A lone lysine stands out on this site, the only positive side chain in a largely helical patch rich in acidic residues. The target is a DUF86 domain-containing protein from Bacteroidota (possibly just one domain of it), and the binder is a nanobody. The structures and the effects on binding are all predictions, presumably reasonable ones, and none has been measured.

Target: MFPSNIELLKHILEEVSFVLSSTKEKDKTTVINDPVLSRAIVRSLEIIGEASAKVDPEFKILYPHIEWRKITATRNHLIHVYFGIDYDIVWDIIISKLPDLENDIAEIISAN

Starting nanobody: EVQLVESGGGLVQPGGSLRLSCVGSGRNFNRYPVGWYRQAPGQEPEFLARIIYIGFTSYADSVKGRFTISRDLAKSTVYLQMDYLKPEDTAVYYCNAEGSSRRPDAWGQGTQVTVSS

Backbone model:
């Protein structure tokens, strides 16, 4: 059985909330230099992108204020060919994008 | 603008329990994610737990299994149930209505919890 759009959104929400809660009261340097946390965050961002890619395009049209293309491409934005993970981009996603995404996904779930 | 008032703090013996309340007022308080934090003298602030308005919760590892966050939307109140309290839990406890790019954070003034014999 393939997950429904709402099941996919719940998985996205779980990963977003994990990253947000795990980074509360921590600065960028602390997060990036924690080898366990930084890897867990990157994995959560990849899962968010993978789940977003599976959400039906017709469903995405109903919610155009969500940056679906950017979310789906998250893994490609994080990887630098020669240096591995670009943690400046990871931090920007955490601070600038995930709080709004959490709210937006929660609203969709409550309405369905 | 959202305003928050914490209550329920006090003195409790080790192994005891307390329930903190965070009452919110203002437009759309129930839509805010709400977090609990604490700060002991000479310590950095510490995140404890958060809840979003559809009921999803997250906890810091330090309090998993002992603390429970919950929310009563009808009362515009978020609770922190604290069980099996230890002297190390002594701190001022704060609730926070979490901001985003679309709205500012709001903080309460805090409530003191003291765990002592």
């Amino acid at each position: 059985m393939f997950p429904s759009n709402i099941e996919l959104l719940k998985h996205i929400l779980e990963e977003v909330s994990f990253v947000l809660s795990s980074t509360k009261e921590k600065d960028k340097t602390t997060v990036i230099n924690d080898p366990v946390l930084s890897r867990a965050i990157v994995r959560s961002l990849e899962i968010i992108g993978e789940a977003s890619a599976k959400v039906d395009p017709e469903f995405k049209i109903l919610y155009p204020h969500i940056e679906w293309r950017k979310i789906t491409a998250t893994r490609n934005h994080l990887i630098h060919v020669y240096f591995g993970i670009d943690y400046d981009i990871v931090w920007d996603i955490i601070i600038s994008k995930l709080p709004d995404l959490e709210n937006d996904i929660a609203e969709i779930i409550s309405a369905n | 603008e959202v305003q928050l008032v914490e209550s329920g703090g006090g003195l409790v013996q080790p192994g005891g329990s307390l329930r903190l309340s965070c009452v919110g007022s203002g437009r759309n308080f129930n839509r805010y994610p709400v977090g609990w934090y604490r700060q002991a003298p000479g310590q950095e602030p510490e995140f404890l737990a958060r809840i979003i308005y559809i009921g999803f919760t997250s906890y810091a590892d330090s309090v998993k299994g002992r603390f429970t966050i919950s929310r009563d939307l009808a009362k515009s109140t978020v609770y922190l149930q604290m069980d099996y309290l230890k002297p190390e839990d002594t701190a001022v406890y704060y609730c926070n209505a979490e901001g985003s790019s679309r709205r500012p954070d709001a903080w309460g003034q805090g409530t003191q919890v003291t765990v002592s014999s």

Numbering runs sequentially along each chain, not by an antibody scheme. Every change is in the binder, and each variant is built on and compared with the working design, meaning the best one so far.

## Variant 1: I52N

I52N gives a predicted gain. In CDR2, isoleucine lies against the target's Leu13 and Glu102, whereas asparagine hydrogen-bonds to the target's Ser17 and Glu102. A small amide probably suits these polar neighbours better than a hydrocarbon does. This becomes the working design.

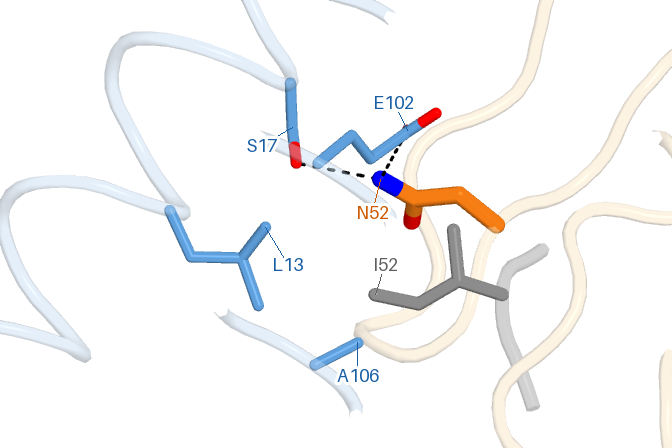
I52N beside target Leu13, Ser17, Glu102 and Ala106, with the old side chain gray, the new one orange and the target's residues blue. Dashes in these pictures mark polar contacts in a single prediction; the text follows the consensus of the predictions, so the two can differ.

## Variant 2: I54V

With I54V the modelled interaction gets much weaker. The CDR2 isoleucine covers the target's Leu13, Glu14 and Ser17. Valine keeps Leu13 but trades the others for target Ile109, suggesting that one carbon less is enough to change how the loop sits. Ile54 stays.

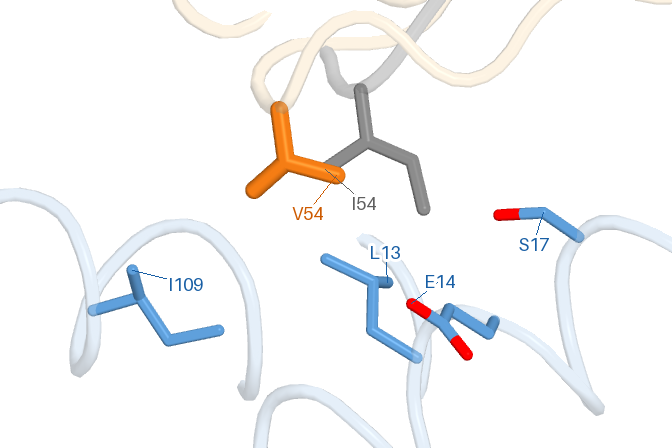
I54V with target Leu13, Glu14, Ser17 and Ile109.

## Variant 3: R102K

R102K brings a large predicted loss. The CDR3 arginine forms a salt bridge with the target's Asp104, while lysine only grazes the target's His65. The charge is the same, so arginine's reach and broad hydrogen-bonding tip are probably what count. Arg102 is retained.

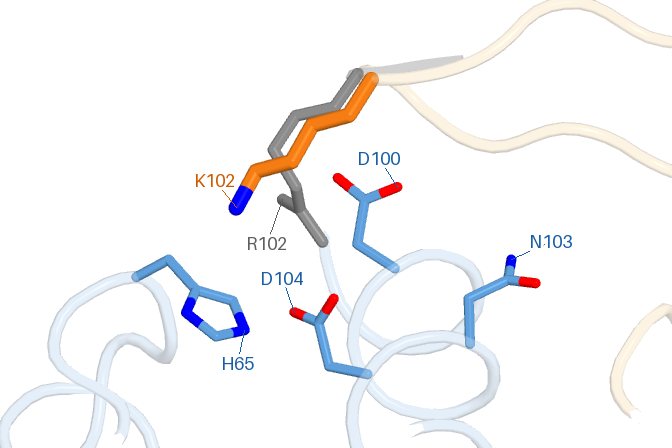
R102K with target His65, Asp100, Asn103 and Asp104.

## Variant 4: Y53G/R102P

Y53G/R102P is predicted to be very harmful. It removes the CDR2 tyrosine resting on target Ala106 and Ser110, along with the arginine paired with target Asp104. The complex cannot be modelled reliably, so there are no new contacts to read and no way to divide the blame. Both changes are dropped.

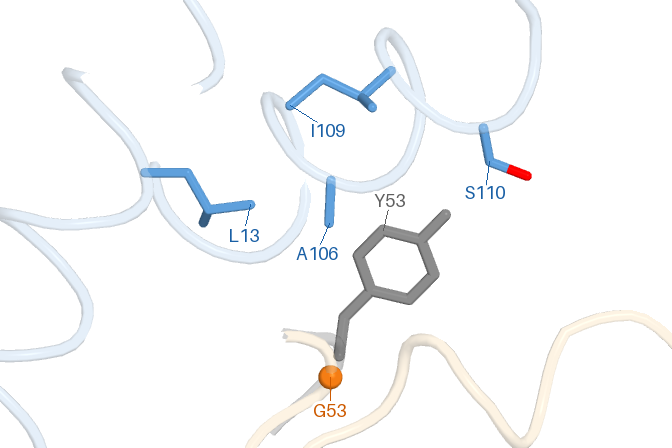
Y53G with target Leu13, Ala106, Ile109 and Ser110.

## Variant 5: S100T/R103H

The CDR3 pair S100T/R103H is predicted to be helpful. Serine touches the target's Asn103, and threonine, with its extra methyl, lies against target Asp100 as well. At binder position 103, arginine's salt bridge to target Glu107 gives way to a histidine that merely brushes target Asn103. Snugger packing may outweigh the lost bridge, but neither change is tested alone. Both enter the working design.

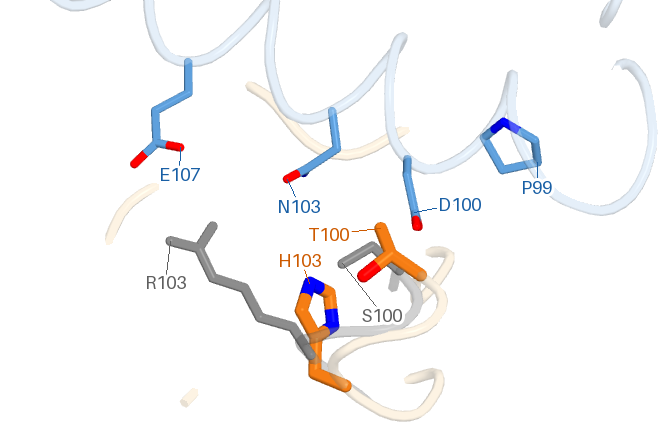
S100T/R103H with target Pro99, Asp100, Asn103 and Glu107.

## Variant 6: S101G

The modelled interaction weakens greatly with S101G. This CDR3 serine hydrogen-bonds to the target's Asp100 through both backbone and side chain, and glycine keeps only the backbone bond. Losing the hydroxyl, and perhaps loosening the loop, is the likely cost. Ser101 stays.

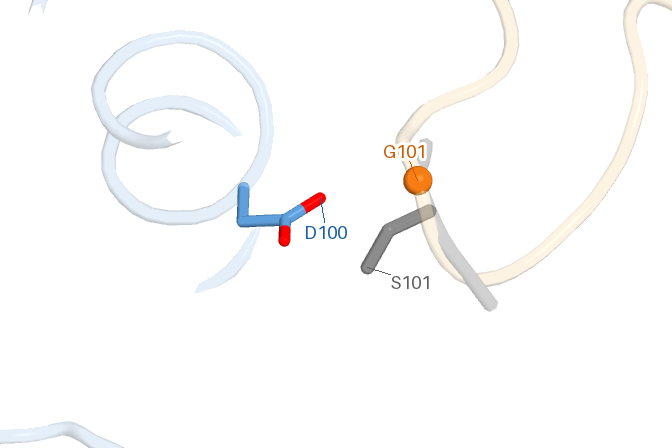
S101G beside target Asp100.

## Variant 7: S101H

S101H gives a predicted loss, though a smaller one than glycine. Histidine preserves both kinds of hydrogen bond to target Asp100 and adds packing against it, so the contacts do not explain the result. The compact serine may simply fit better, and it is kept.

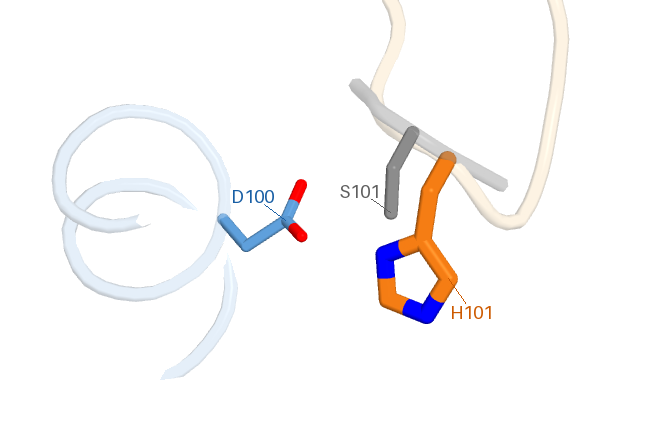
S101H beside target Asp100.

## Variant 8: S58R

For S58R the predicted loss is large. The CDR2 serine hydrogen-bonds to the backbone of target Ser21 and sits against target Lys24. With arginine, no dependable binding arrangement emerges. A long cation could be both crowded and repelled next to that lysine. The change is discarded.

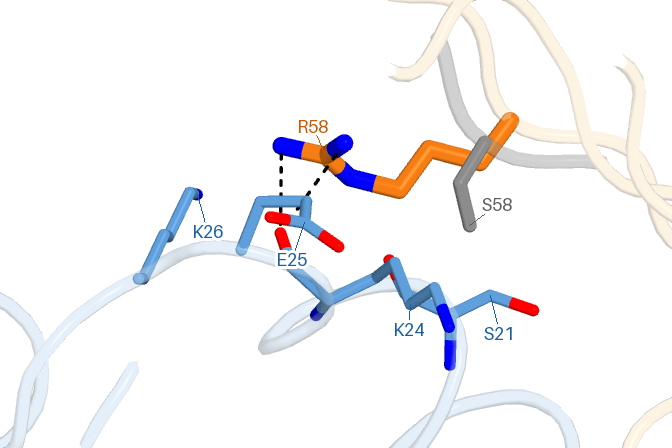
S58R with target Ser21, Lys24, Glu25 and Lys26.

## Variant 9: T100R

T100R makes the modelled interaction far weaker. Threonine nestles against the target's Asp100 and Asn103, while arginine reaches instead to target Pro99 and forms a salt bridge with target Glu102. The new ion pair apparently cannot replace a close fit, perhaps because the binder's Arg50 already pairs with that glutamate. Thr100 remains.

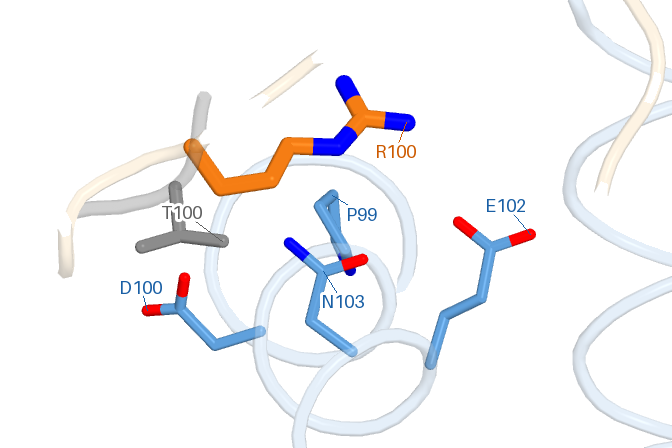
T100R with target Pro99, Asp100, Glu102 and Asn103.

## Variant 10: P33V

P33V is predicted to do considerable harm. The CDR1 proline hardly reaches the target's Glu102, and valine packs against it. Meanwhile, binder Ile54 leaves target Ser17, and binder Ser58 loses its bond to target Ser21. Proline may matter mainly for holding the loops in shape, and it stays.

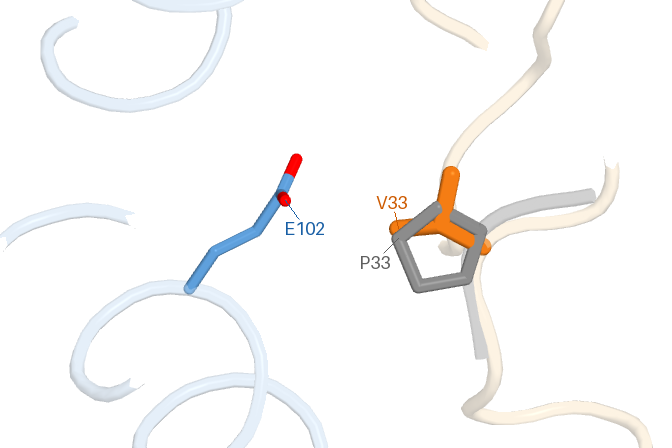
P33V beside target Glu102.

## Variant 11: R31K/F56H

R31K/F56H comes out as a large predicted loss. In CDR1, arginine lies on target Ala106 and Glu107 and forms a salt bridge to the latter, while lysine keeps only the packing on Glu107. In CDR2, phenylalanine spans target Ser17, Phe18 and Ser21, and histidine holds just Ser17. Both positions cover less surface, so either could be responsible. Neither change is kept.

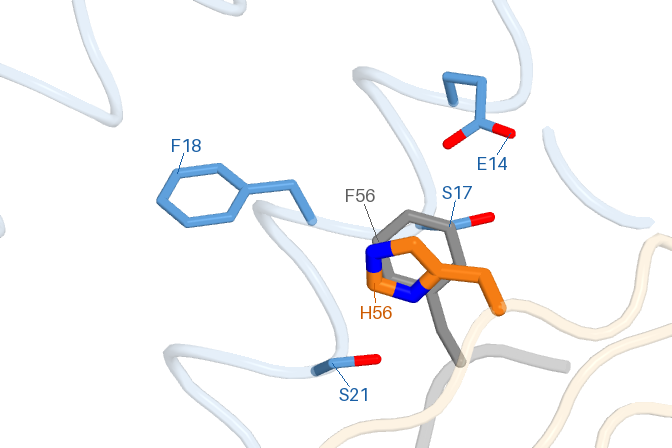
F56H with target Glu14, Ser17, Phe18 and Ser21.

## Variant 12: Y53L/S58G

With Y53L/S58G the modelled interaction gets weaker. Leucine retains tyrosine's contact with target Ala106 but not with Ser110. Glycine gives up serine's hydrogen bond to target Ser21 and its contact with target Lys24. The binder's Ile54 and Phe56 also lose packing, hinting that CDR2 shifts, though the two changes cannot be separated. The working design stands.

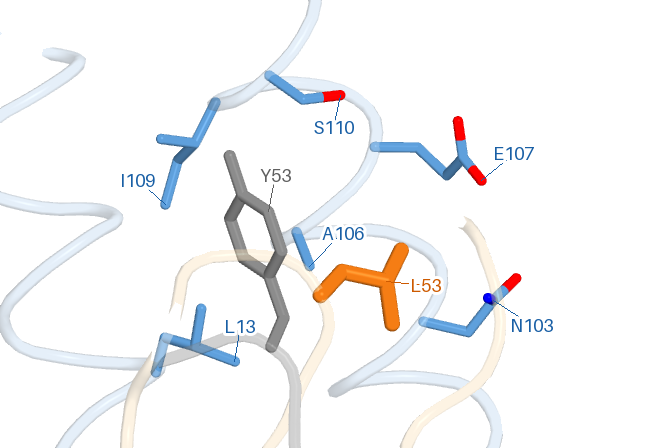
Y53L with target Leu13, Asn103, Ala106, Glu107, Ile109 and Ser110.

## Variant 13: N52I

Restoring the starting residue with N52I produces a large predicted loss. Asparagine's hydrogen bonds to target Ser17 and Glu102 disappear, leaving isoleucine against target Leu13. This agrees with the first variant and supports a polar side chain here, even with CDR3 altered. Asn52 stays.

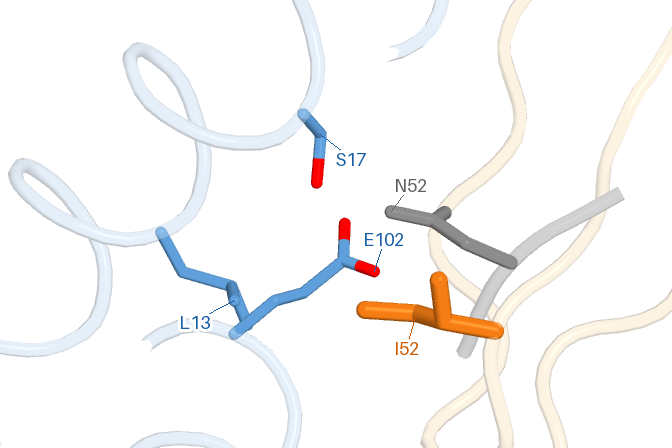
N52I with target Leu13, Ser17 and Glu102.

## Variant 14: Y53A

Y53A is predicted to be harmful. Tyrosine lies across the target's Ala106 and Ser110, whereas alanine scarcely reaches Ala106. Since this change comes alone, it suggests that the tyrosine side chain contributes useful coverage of that helix. Tyr53 is retained.

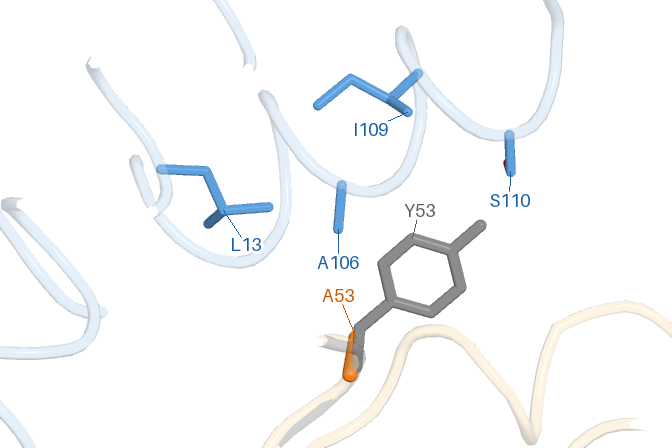
Y53A with target Leu13, Ala106, Ile109 and Ser110.

## Variant 15: Y53W

Y53W results in a large predicted loss. Tyrosine's fit on target Ala106 and Ser110 gives way to a complex too uncertain to interpret. The bigger ring system may not be accommodated, which, together with the alanine result, points to tyrosine being about the size that fits. Tryptophan is set aside.

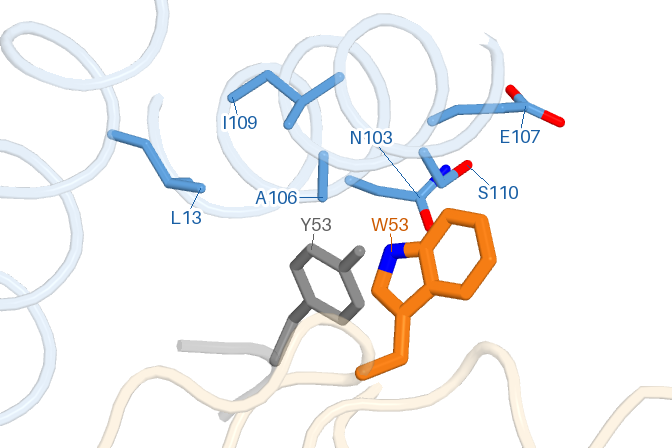
Y53W with target Leu13, Asn103, Ala106, Glu107, Ile109 and Ser110.

## Variant 16: R31I

R31I makes the modelled interaction stronger. Isoleucine packs on the target's Ala106 and Glu107 as arginine does, without the salt bridge to Glu107. Exposed ion pairs often contribute little, and a less flexible, nonpolar side chain may cover this spot at lower cost. Ile31 joins the working design.

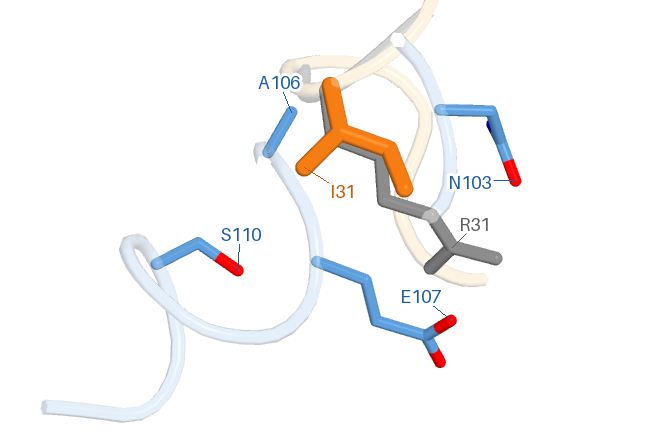
R31I with target Asn103, Ala106, Glu107 and Ser110.

## Variant 17: R50K

The predicted loss from R50K is large. The CDR2 arginine forms a salt bridge with target Glu102 and lies against target Lys24 despite their like charges. Lysine makes no lasting contact with the target, presumably because it lacks arginine's length and flat guanidinium group. Arg50 is kept.

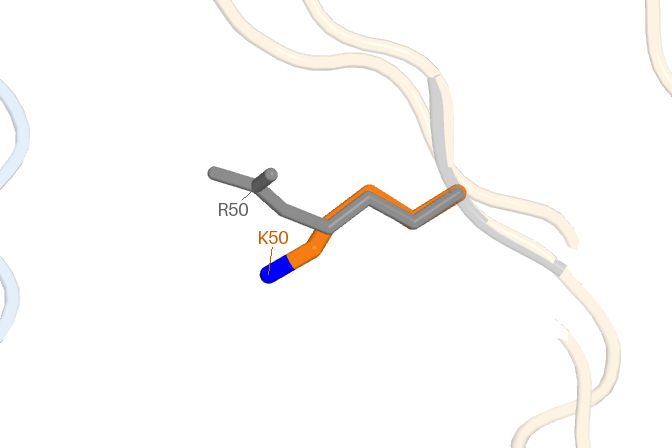
R50K, with the old binder laid onto the new pose and no target residue close enough to draw.

## Variant 18: P33K

P33K greatly weakens the modelled interaction. Where proline only skims target Glu102, lysine packs on it and forms a salt bridge. However, binder Arg50 loses its own bridge to that glutamate, and binder Glu98 loses its bridge to target Lys24. As with valine, added local contact seems to come at the expense of the surrounding network. Pro33 stays.

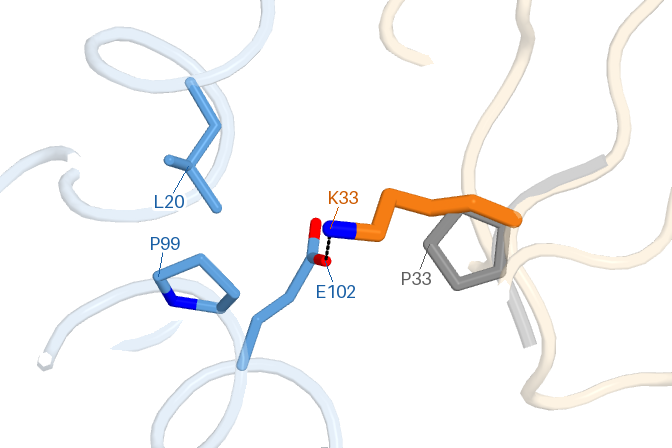
P33K with target Leu20, Pro99 and Glu102.

## Variant 19: F56L

F56L is predicted to be very harmful. Phenylalanine rests on the target's Ser17 and Phe18, while leucine touches target Glu14 instead, and binder Arg50, Ile54 and Ser58 all lose packing. Hydrophobicity alone appears insufficient, with the phenyl ring's shape probably helping to seat CDR2. Phe56 remains.

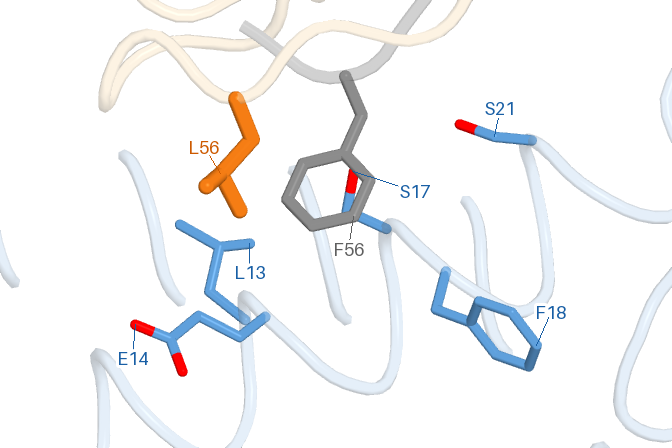
F56L with target Leu13, Glu14, Ser17, Phe18 and Ser21.

## The final design and what the target favors

The best design overall comes from variant 16 and carries R31I/I52N/S100T/R103H. It shows a large predicted gain over the start, and its interface is modelled with confidence.

Final nanobody: EVQLVESGGGLVQPGGSLRLSCVGSGRNFNIYPVGWYRQAPGQEPEFLARINYIGFTSYADSVKGRFTISRDLAKSTVYLQMDYLKPEDTAVYYCNAEGTSRHPDAWGQGTQVTVSS

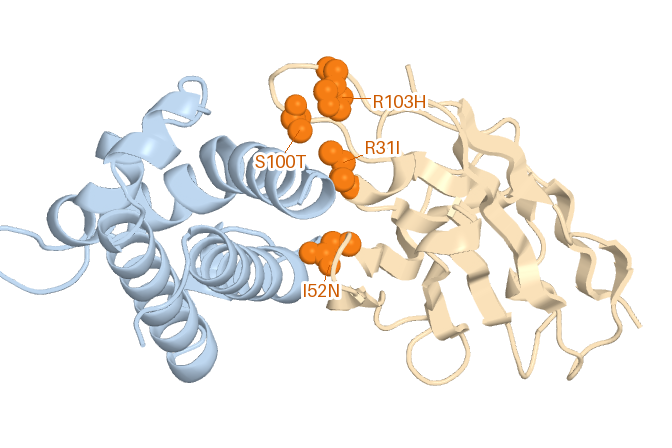
The whole final complex, with the target pale blue, the binder pale orange and the side chains that differ from the start as orange spheres.

The predictions favor a closely fitted CDR2. That means Arg50 paired with target Glu102, an amide at 52 bonding to target Ser17 and Glu102, and Tyr53 on target Ala106 and Ser110. Along the other helix, they favor Ile54 over target Leu13, Phe56 against target Phe18, and a small hydroxyl at 58 for the backbone of target Ser21. The binder's Tyr37, Phe47 and Glu98 also meet target Lys24, but are never varied.

In CDR1, the preference is for nonpolar packing at 31 and proline at 33. In CDR3, it is for compact Thr100 and Ser101 at target Asp100, with Arg102 bridging to target Asp100 and Asp104. The binder's His103 accompanies Thr100 without evidence of a benefit of its own.

The predictions argue against swapping arginine for lysine at binder positions 50 and 102, trimming the side chains at 53, 54, 56 or 101, and adding bulk at 53 or 58. Above all, they discourage adding positive charge just because the site is acidic: new salt bridges from binder positions 33 and 100 both come with large predicted losses, while giving one up at 31 brings a predicted gain.